Q: A lone phenylalanine sits among aliphatic side chains and lysines on a helix of the DUF1659 domain-containing protein from Peptoniphilus. How does an 86-residue minibinder against this site respond to substitutions?

The target sequence is MAKVNVSRKLKTKLNAGLGKNGKESYKTISLDRLEENVSTENALKVGEFIGKIVDKKVKSVTKVSEEEITSEL

The starting binder is EEEEEEEEEELRFRLSIVFDALDKILEDALSNGESRAEISRRDFRVYLEGDRIYFQKDDKFEVMSREEAYEVRDLLGRILEQLDEQ

In silico complex, binder last:
Amino acid sequence: MAKVNVSRKLKTKLNAGLGKNGKESYKTISLDRLEENVSTENALKVGEFIGKIVDKKVKSVTKVSEEEITSEL
Amino acid sequence: EEEEEEEEEELRFRLSIVFDALDKILEDALSNGESRAEISRRDFRVYLEGDRIYFQKDDKFEVMSREEAYEVRDLLGRILEQLDEQ
């Protein structure tokens, strides 16, 4: 008998400039409990809006879905 | 790393001032039946004109319906809560 738990997140990866070592650095802002039916177009709009607020270029916006499968106890 | 901590503090701060401005527009101006209101913070401007809420950064605008503005405020609030839990 198996139980499936689904988690959905939106991850906005932002360019944070050069780090102390001179390499490109990135910062990711997560939004948990994303609705199942959020379109890729709307996900991108949300990510880009966040980028405008924090004044950083958006590297990528990722919709992440994870399924945790366990036996019921 | 002190630079990374300052970056995170600035990021959180920028999110919080937009949240606060939007919240005040929605809770104060709209609830009082106003048709025009504006709050400016740093390089942000959040304003109400007619039945629309506007977010401006530099020369770029985002236009929101009332429903969209409430959704954005709630989204920013959730992000801020998640950042504070770390």

A: Every structure and binding effect here is computed, not measured. Each round is compared with the parent sequence, the best design so far. Substitutions are always in the binder, and the residues they touch are the target's.

Q: What does L11→K/L15→F/L76→K/Q82→L do?

A: L11 rests on target I29 and V54, L15 on I53 and V54, and L76 on I53, while Q82 hydrogen-bonds to the backbone of S30 and D32. The predicted effect is strongly negative, with no reliable binding arrangement. Burying lysines against a hydrophobic surface is a plausible cause.

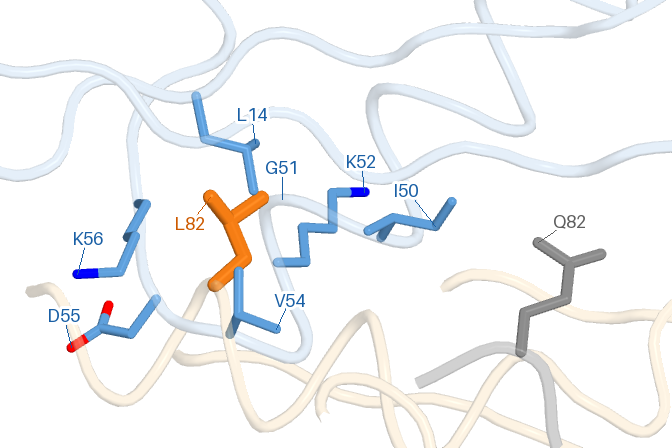
Q82→L overlaid on the parent's pose, with the old side chain gray, the new one orange and target residues including I50, V54 and D55 blue. Dashes in these pictures mark polar contacts in a single prediction; only those that persist from model to model count as bonds in the text.

Q: And E2→Y/F55→Y/E62→W/Q82→K?

A: E2 has no stable partner. F55 and E62 lie against target F49, E62 also pairs with K52, and Q82 holds the backbone of S30 and D32. Predicted affinity decreases. Y55 adds I53 and W62 spreads over K45, F49 and K52. K82 pairs with D32 but loses the backbone bonds and nears target K9, which may outweigh the added packing.

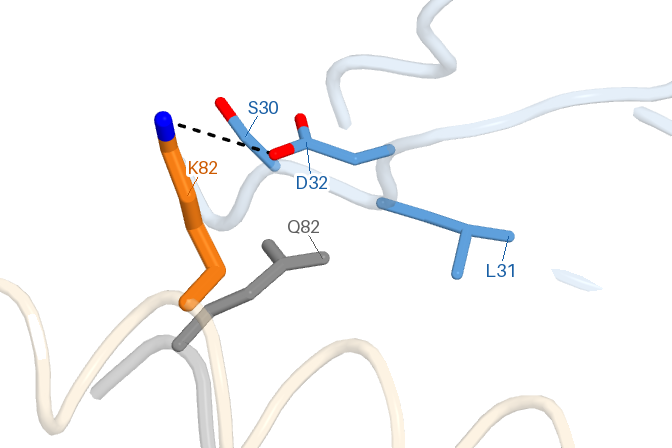
Q82→K with target S30, L31 and D32.

Q: What about L15→G/R78→I?

A: L15 covers target I53 and V54; R78 touches L31 and bonds to the D32 backbone. The pair is predicted to destabilize the complex. The binder shifts, with I78 still on L31 but G15 only grazing I53. Glycine probably leaves a cavity and loosens the first helix.

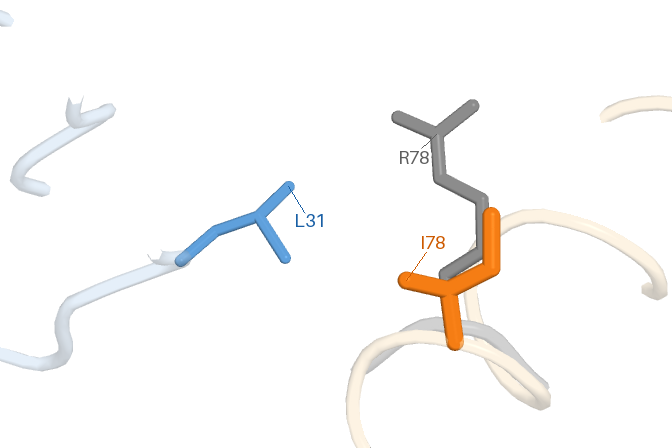
R78→I beside target L31, with the old binder overlaid on the new pose.

Q: How does L11→I/R14→K/L75→I fare?

A: L11 contacts target I29 and V54, R14 contacts I53 and V54 and bonds to the I53 backbone, and L75 meets L31 and V46. The calculation favors the set, which joins the parent sequence. I11 touches K27, V54 and K56, I75 keeps its partners, and K14 forms a salt bridge with D55. Binder K57 now bonds to the I53 backbone. A better fit at this end of the target helix may explain the gain.

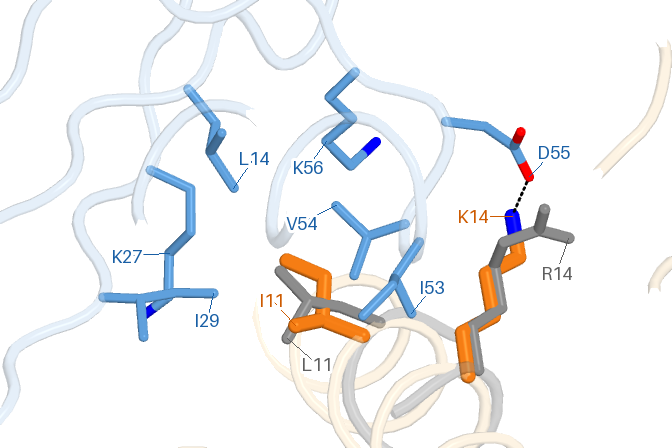
L11→I/R14→K with target K27, I29, I53, V54, D55 and K56.

Q: What follows from E8→Q/V18→I?

A: E8 forms a salt bridge with target K27, and V18 sits on I53. The change is predicted to be deleterious. I18 stays on I53, but Q8 hardly reaches K27, and binder K14 loses its pairing with D55. Lost charge attraction is a likely cost.

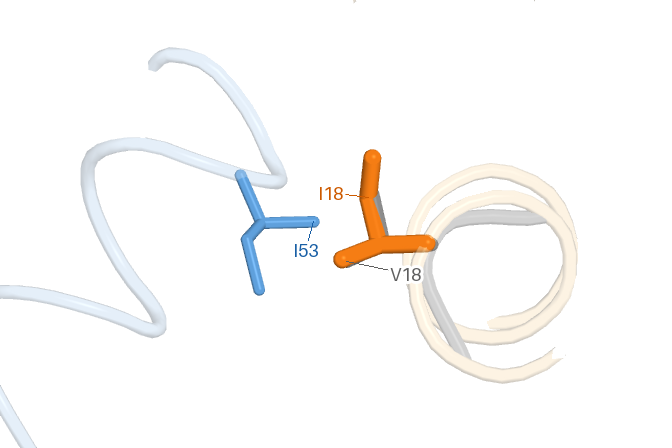
V18→I against target I53.

Q: And R12→L/S40→R/R52→F?

A: None of the three has a lasting target contact. Predicted affinity falls sharply. The binder moves, L12 brushes target I29 and L31, and binder K14 leaves V54 and D55. R40 and F52 make no steady contact, so the effect may be indirect, perhaps through the binder's own fold.

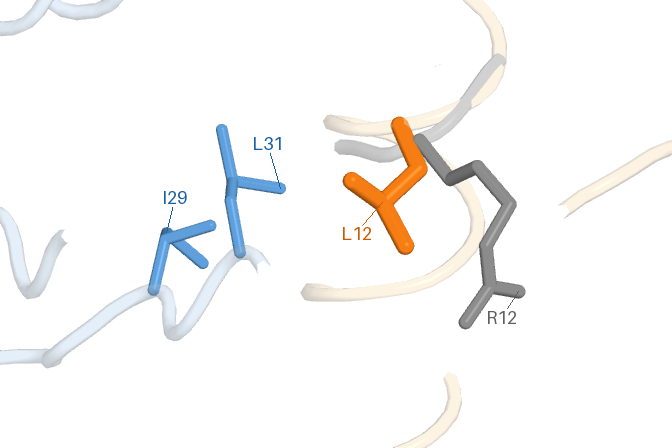
R12→L near target I29 and L31, with the old binder overlaid on the new pose.

Q: What does M64→F/E68→Q do?

A: M64 leans on target F49, and E68 has no regular partner. This pair is predicted to stabilize the complex and is carried forward. F64 lies against F49 and K45, while Q68 hydrogen-bonds to N42 and touches K45. An aromatic ring suits both a phenylalanine and a lysine's hydrocarbon stem, although either substitution could supply the gain.

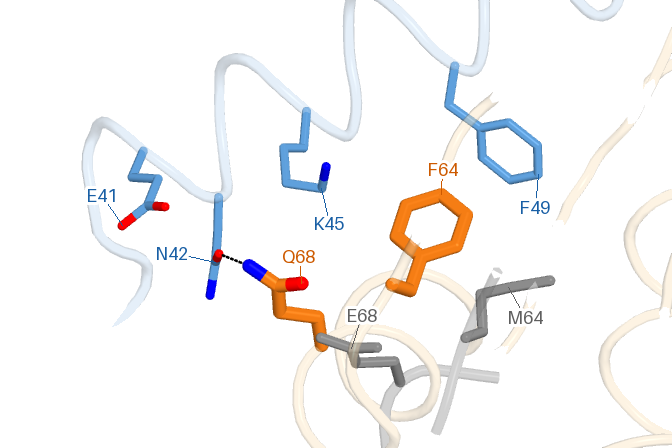
M64→F/E68→Q with target E41, N42, K45 and F49.

Q: What about K24→E/Q56→R/E71→T/R78→A?

A: K24 and Q56 make no steady contact. E71 touches target V38 and bonds to N42. R78 touches L31 and bonds to the backbone of D32 and R33, close to R33's positive charge. The predicted effect is positive, and all four enter the parent sequence. A78 retains L31, T71 only skims V38 and N42, and binder I75 gains L34. Relief of repulsion between the arginines may contribute.

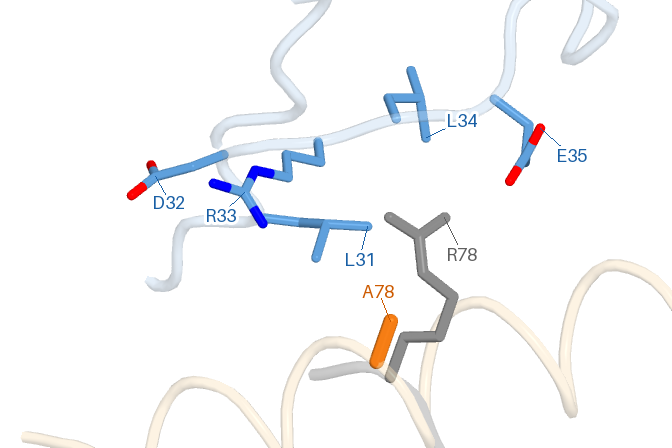
R78→A beside target L31, D32, R33, L34 and E35.

Q: How about E7→A/F55→H?

A: E7 pairs with target K56, and F55 covers F49 and I53. The calculation disfavors the pair. A7 loses the salt bridge; H55 keeps F49 and bonds to K52 but leaves I53. Weaker charge pairing and thinner hydrophobic cover could both matter.

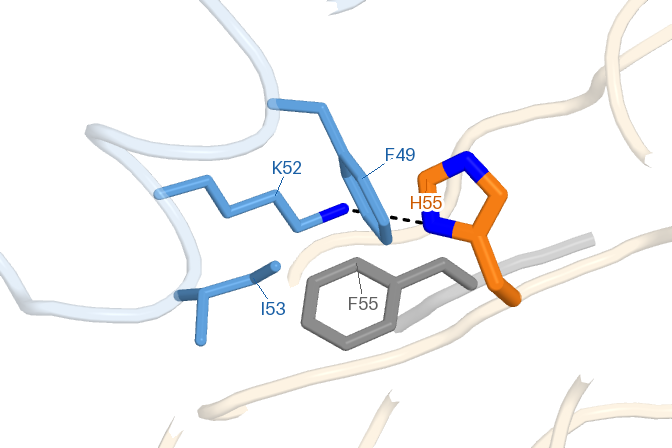
F55→H with target F49, K52 and I53.

Q: And E62→Q/V72→I?

A: E62 bridges target K45 and K52 and touches F49, but lies near the like charge of E48. V72 rests on V46 and F49. The pair is predicted to be neutral, so the parent sequence stays. I72 keeps the same partners, and Q62 bonds to K52 and the K45 backbone. Giving up attraction and repulsion together may roughly balance.

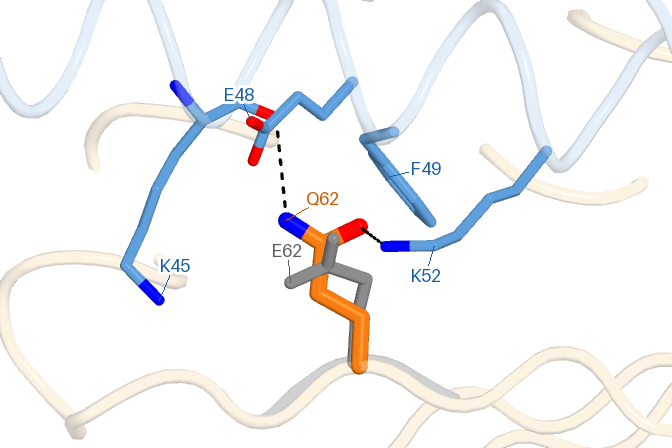
E62→Q with target K45, E48, F49 and K52.

Q: What happens with L15→R/Q68→D/Q82→F?

A: L15 nestles against target I50, I53 and V54, Q68 bonds to N42, and Q82 to the backbone of S30 and D32. The set is predicted to be strongly deleterious, and no dependable complex emerges. Arginine probably fits poorly among aliphatic residues, and phenylalanine cannot replace glutamine's side-chain hydrogen bonds.

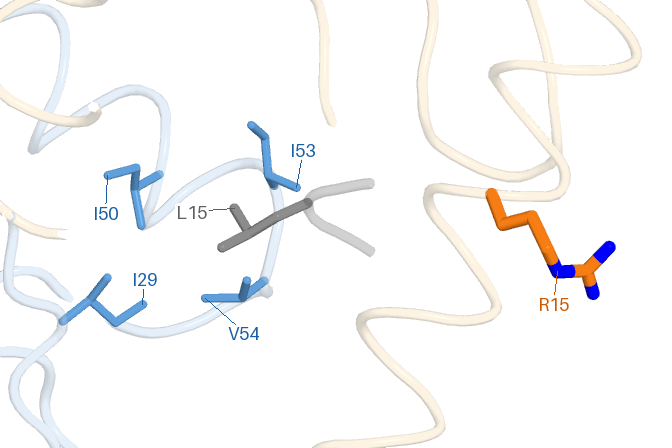
L15→R overlaid on the parent's pose, with target I29, I50, I53 and V54.

Q: What about E7→Y/K14→L/L15→V/E62→R?

A: E7 pairs with target K56, K14 with D55, and E62 with K45 and K52, while L15 contacts I50, I53 and V54. Predicted affinity decreases greatly. Those salt bridges vanish, although R62 finds E48, and V15 scarcely reaches I53. The design seems to lose both its central packing and the charge pairs around it.

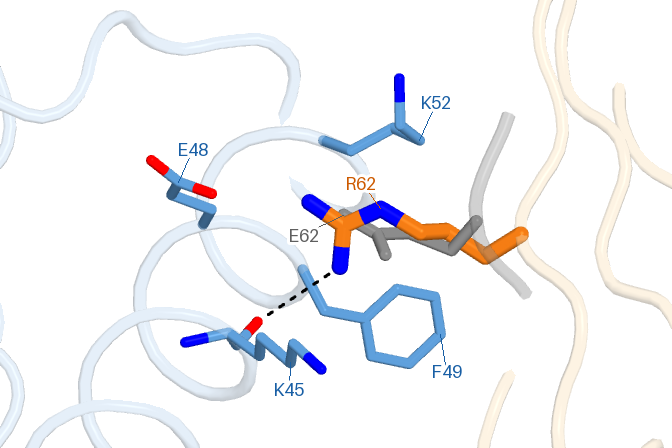
E62→R with target K45, E48, F49 and K52.

Q: And E8→I/I11→K/L76→K/Q82→K?

A: E8 pairs with target K27, I11 touches V54 and K56, L76 lies on F49 and I50, and Q82 bonds to the backbone of S30 and D32. The calculation strongly disfavors this set and cannot place the binder reliably. Lysines at 11 and 76 again face hydrophobic residues, and added positive charge may repel the target's lysines.

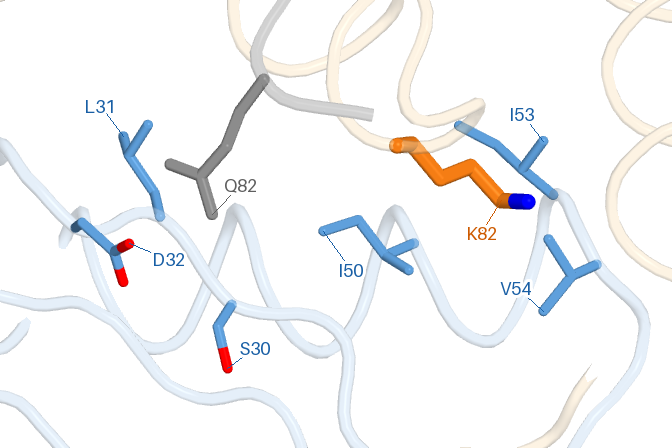
Q82→K overlaid on the parent's pose, with target residues including S30, L31 and D32.

Q: How does L15→M/F55→Y/F61→A/L76→K fare?

A: L15, F55 and L76 together cover target F49, I50, I53 and V54, and the F61 backbone bonds to K52. The predicted effect is strongly negative, without a trustworthy pose. L76→K is a suspect, since every variant carrying it behaves this way, but it never appears alone.

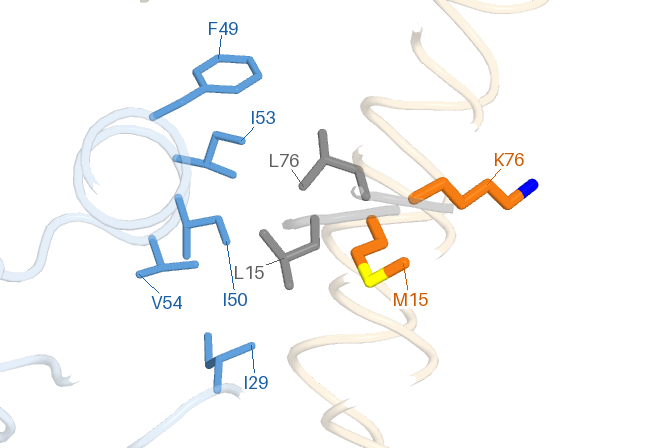
L15→M/L76→K overlaid on the parent's pose, with target I29, F49, I50, I53 and V54.

Q: What does E1→S/T71→V do?

A: E1 has no steady partner, and T71 lightly touches target V38 and N42. The pair is predicted to be beneficial and is kept. S1 stays free, V71 only grazes N42, and binder Q68 stops touching K45. The contacts do not explain the gain.

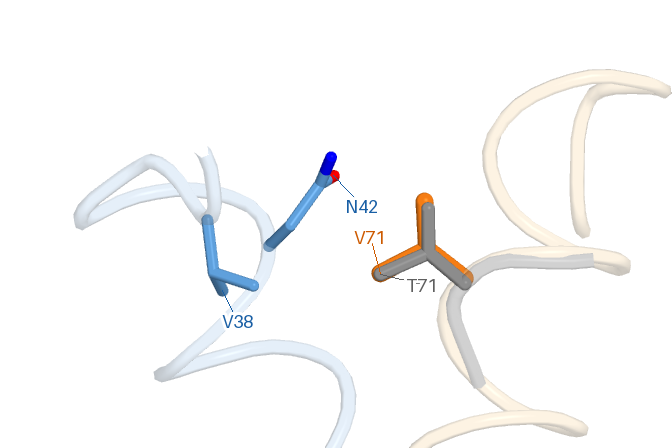
T71→V near target V38 and N42.

Q: And K14→R/E62→M?

A: K14 touches target V54 and pairs with D55; E62 pairs with K45 and K52 near E48. Predicted affinity is essentially unchanged, and the parent sequence stands. R14 keeps D55 and bonds to the I53 backbone, while M62 lies across K45, E48, F49 and K52. Packing apparently can substitute for the salt bridges here.

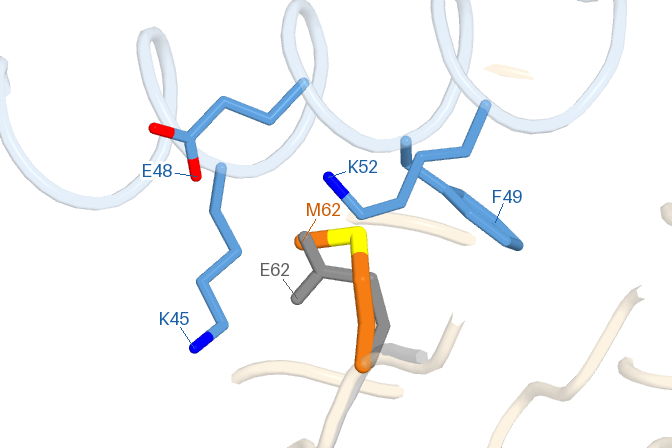
E62→M with target K45, E48, F49 and K52.

Q: Which design comes out best?

A: The parent sequence made by E1→S/T71→V, which is predicted to bind far better than the start, with a confidently modelled interface.

Its sequence is SEEEEEEEEEIRFKLSIVFDALDEILEDALSNGESRAEISRRDFRVYLEGDRIYFRKDDKFEVFSREQAYVVRDILGAILEQLDEQ

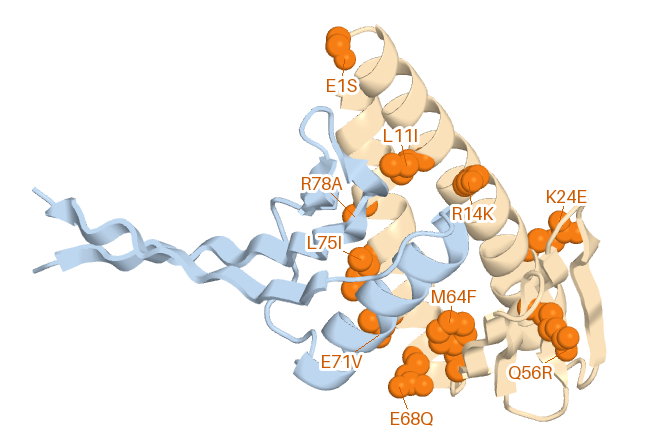
The whole final complex, with the target pale blue, the binder pale orange and side chains that differ from the start as orange spheres.

Q: What does this target want from a binder?

A: Since substitutions come in groups, each position's role is an inference. The predictions favor hydrophobic cover for target V46, F49, I50, I53 and V54: aliphatic side chains at binder 11, 15, 18, 72, 75 and 76, and phenylalanines at 55 and 64. Binder A78 and I79 extend this cover to target L31.

Around that core, they favor binder E7 and E8 facing target K56 and K27, lysine or arginine at 14 facing D55, and glutamines at 68 and 82 for N42 and the S30 and D32 backbone. Binder position 62 tolerates glutamate, glutamine or methionine.

The calculations argue against positive charges at binder 11, 15 or 76, shrinking L15, and removing the outer glutamates at 7 and 8. Even positions without target contacts call for care, because changing them can shift the modelled complex.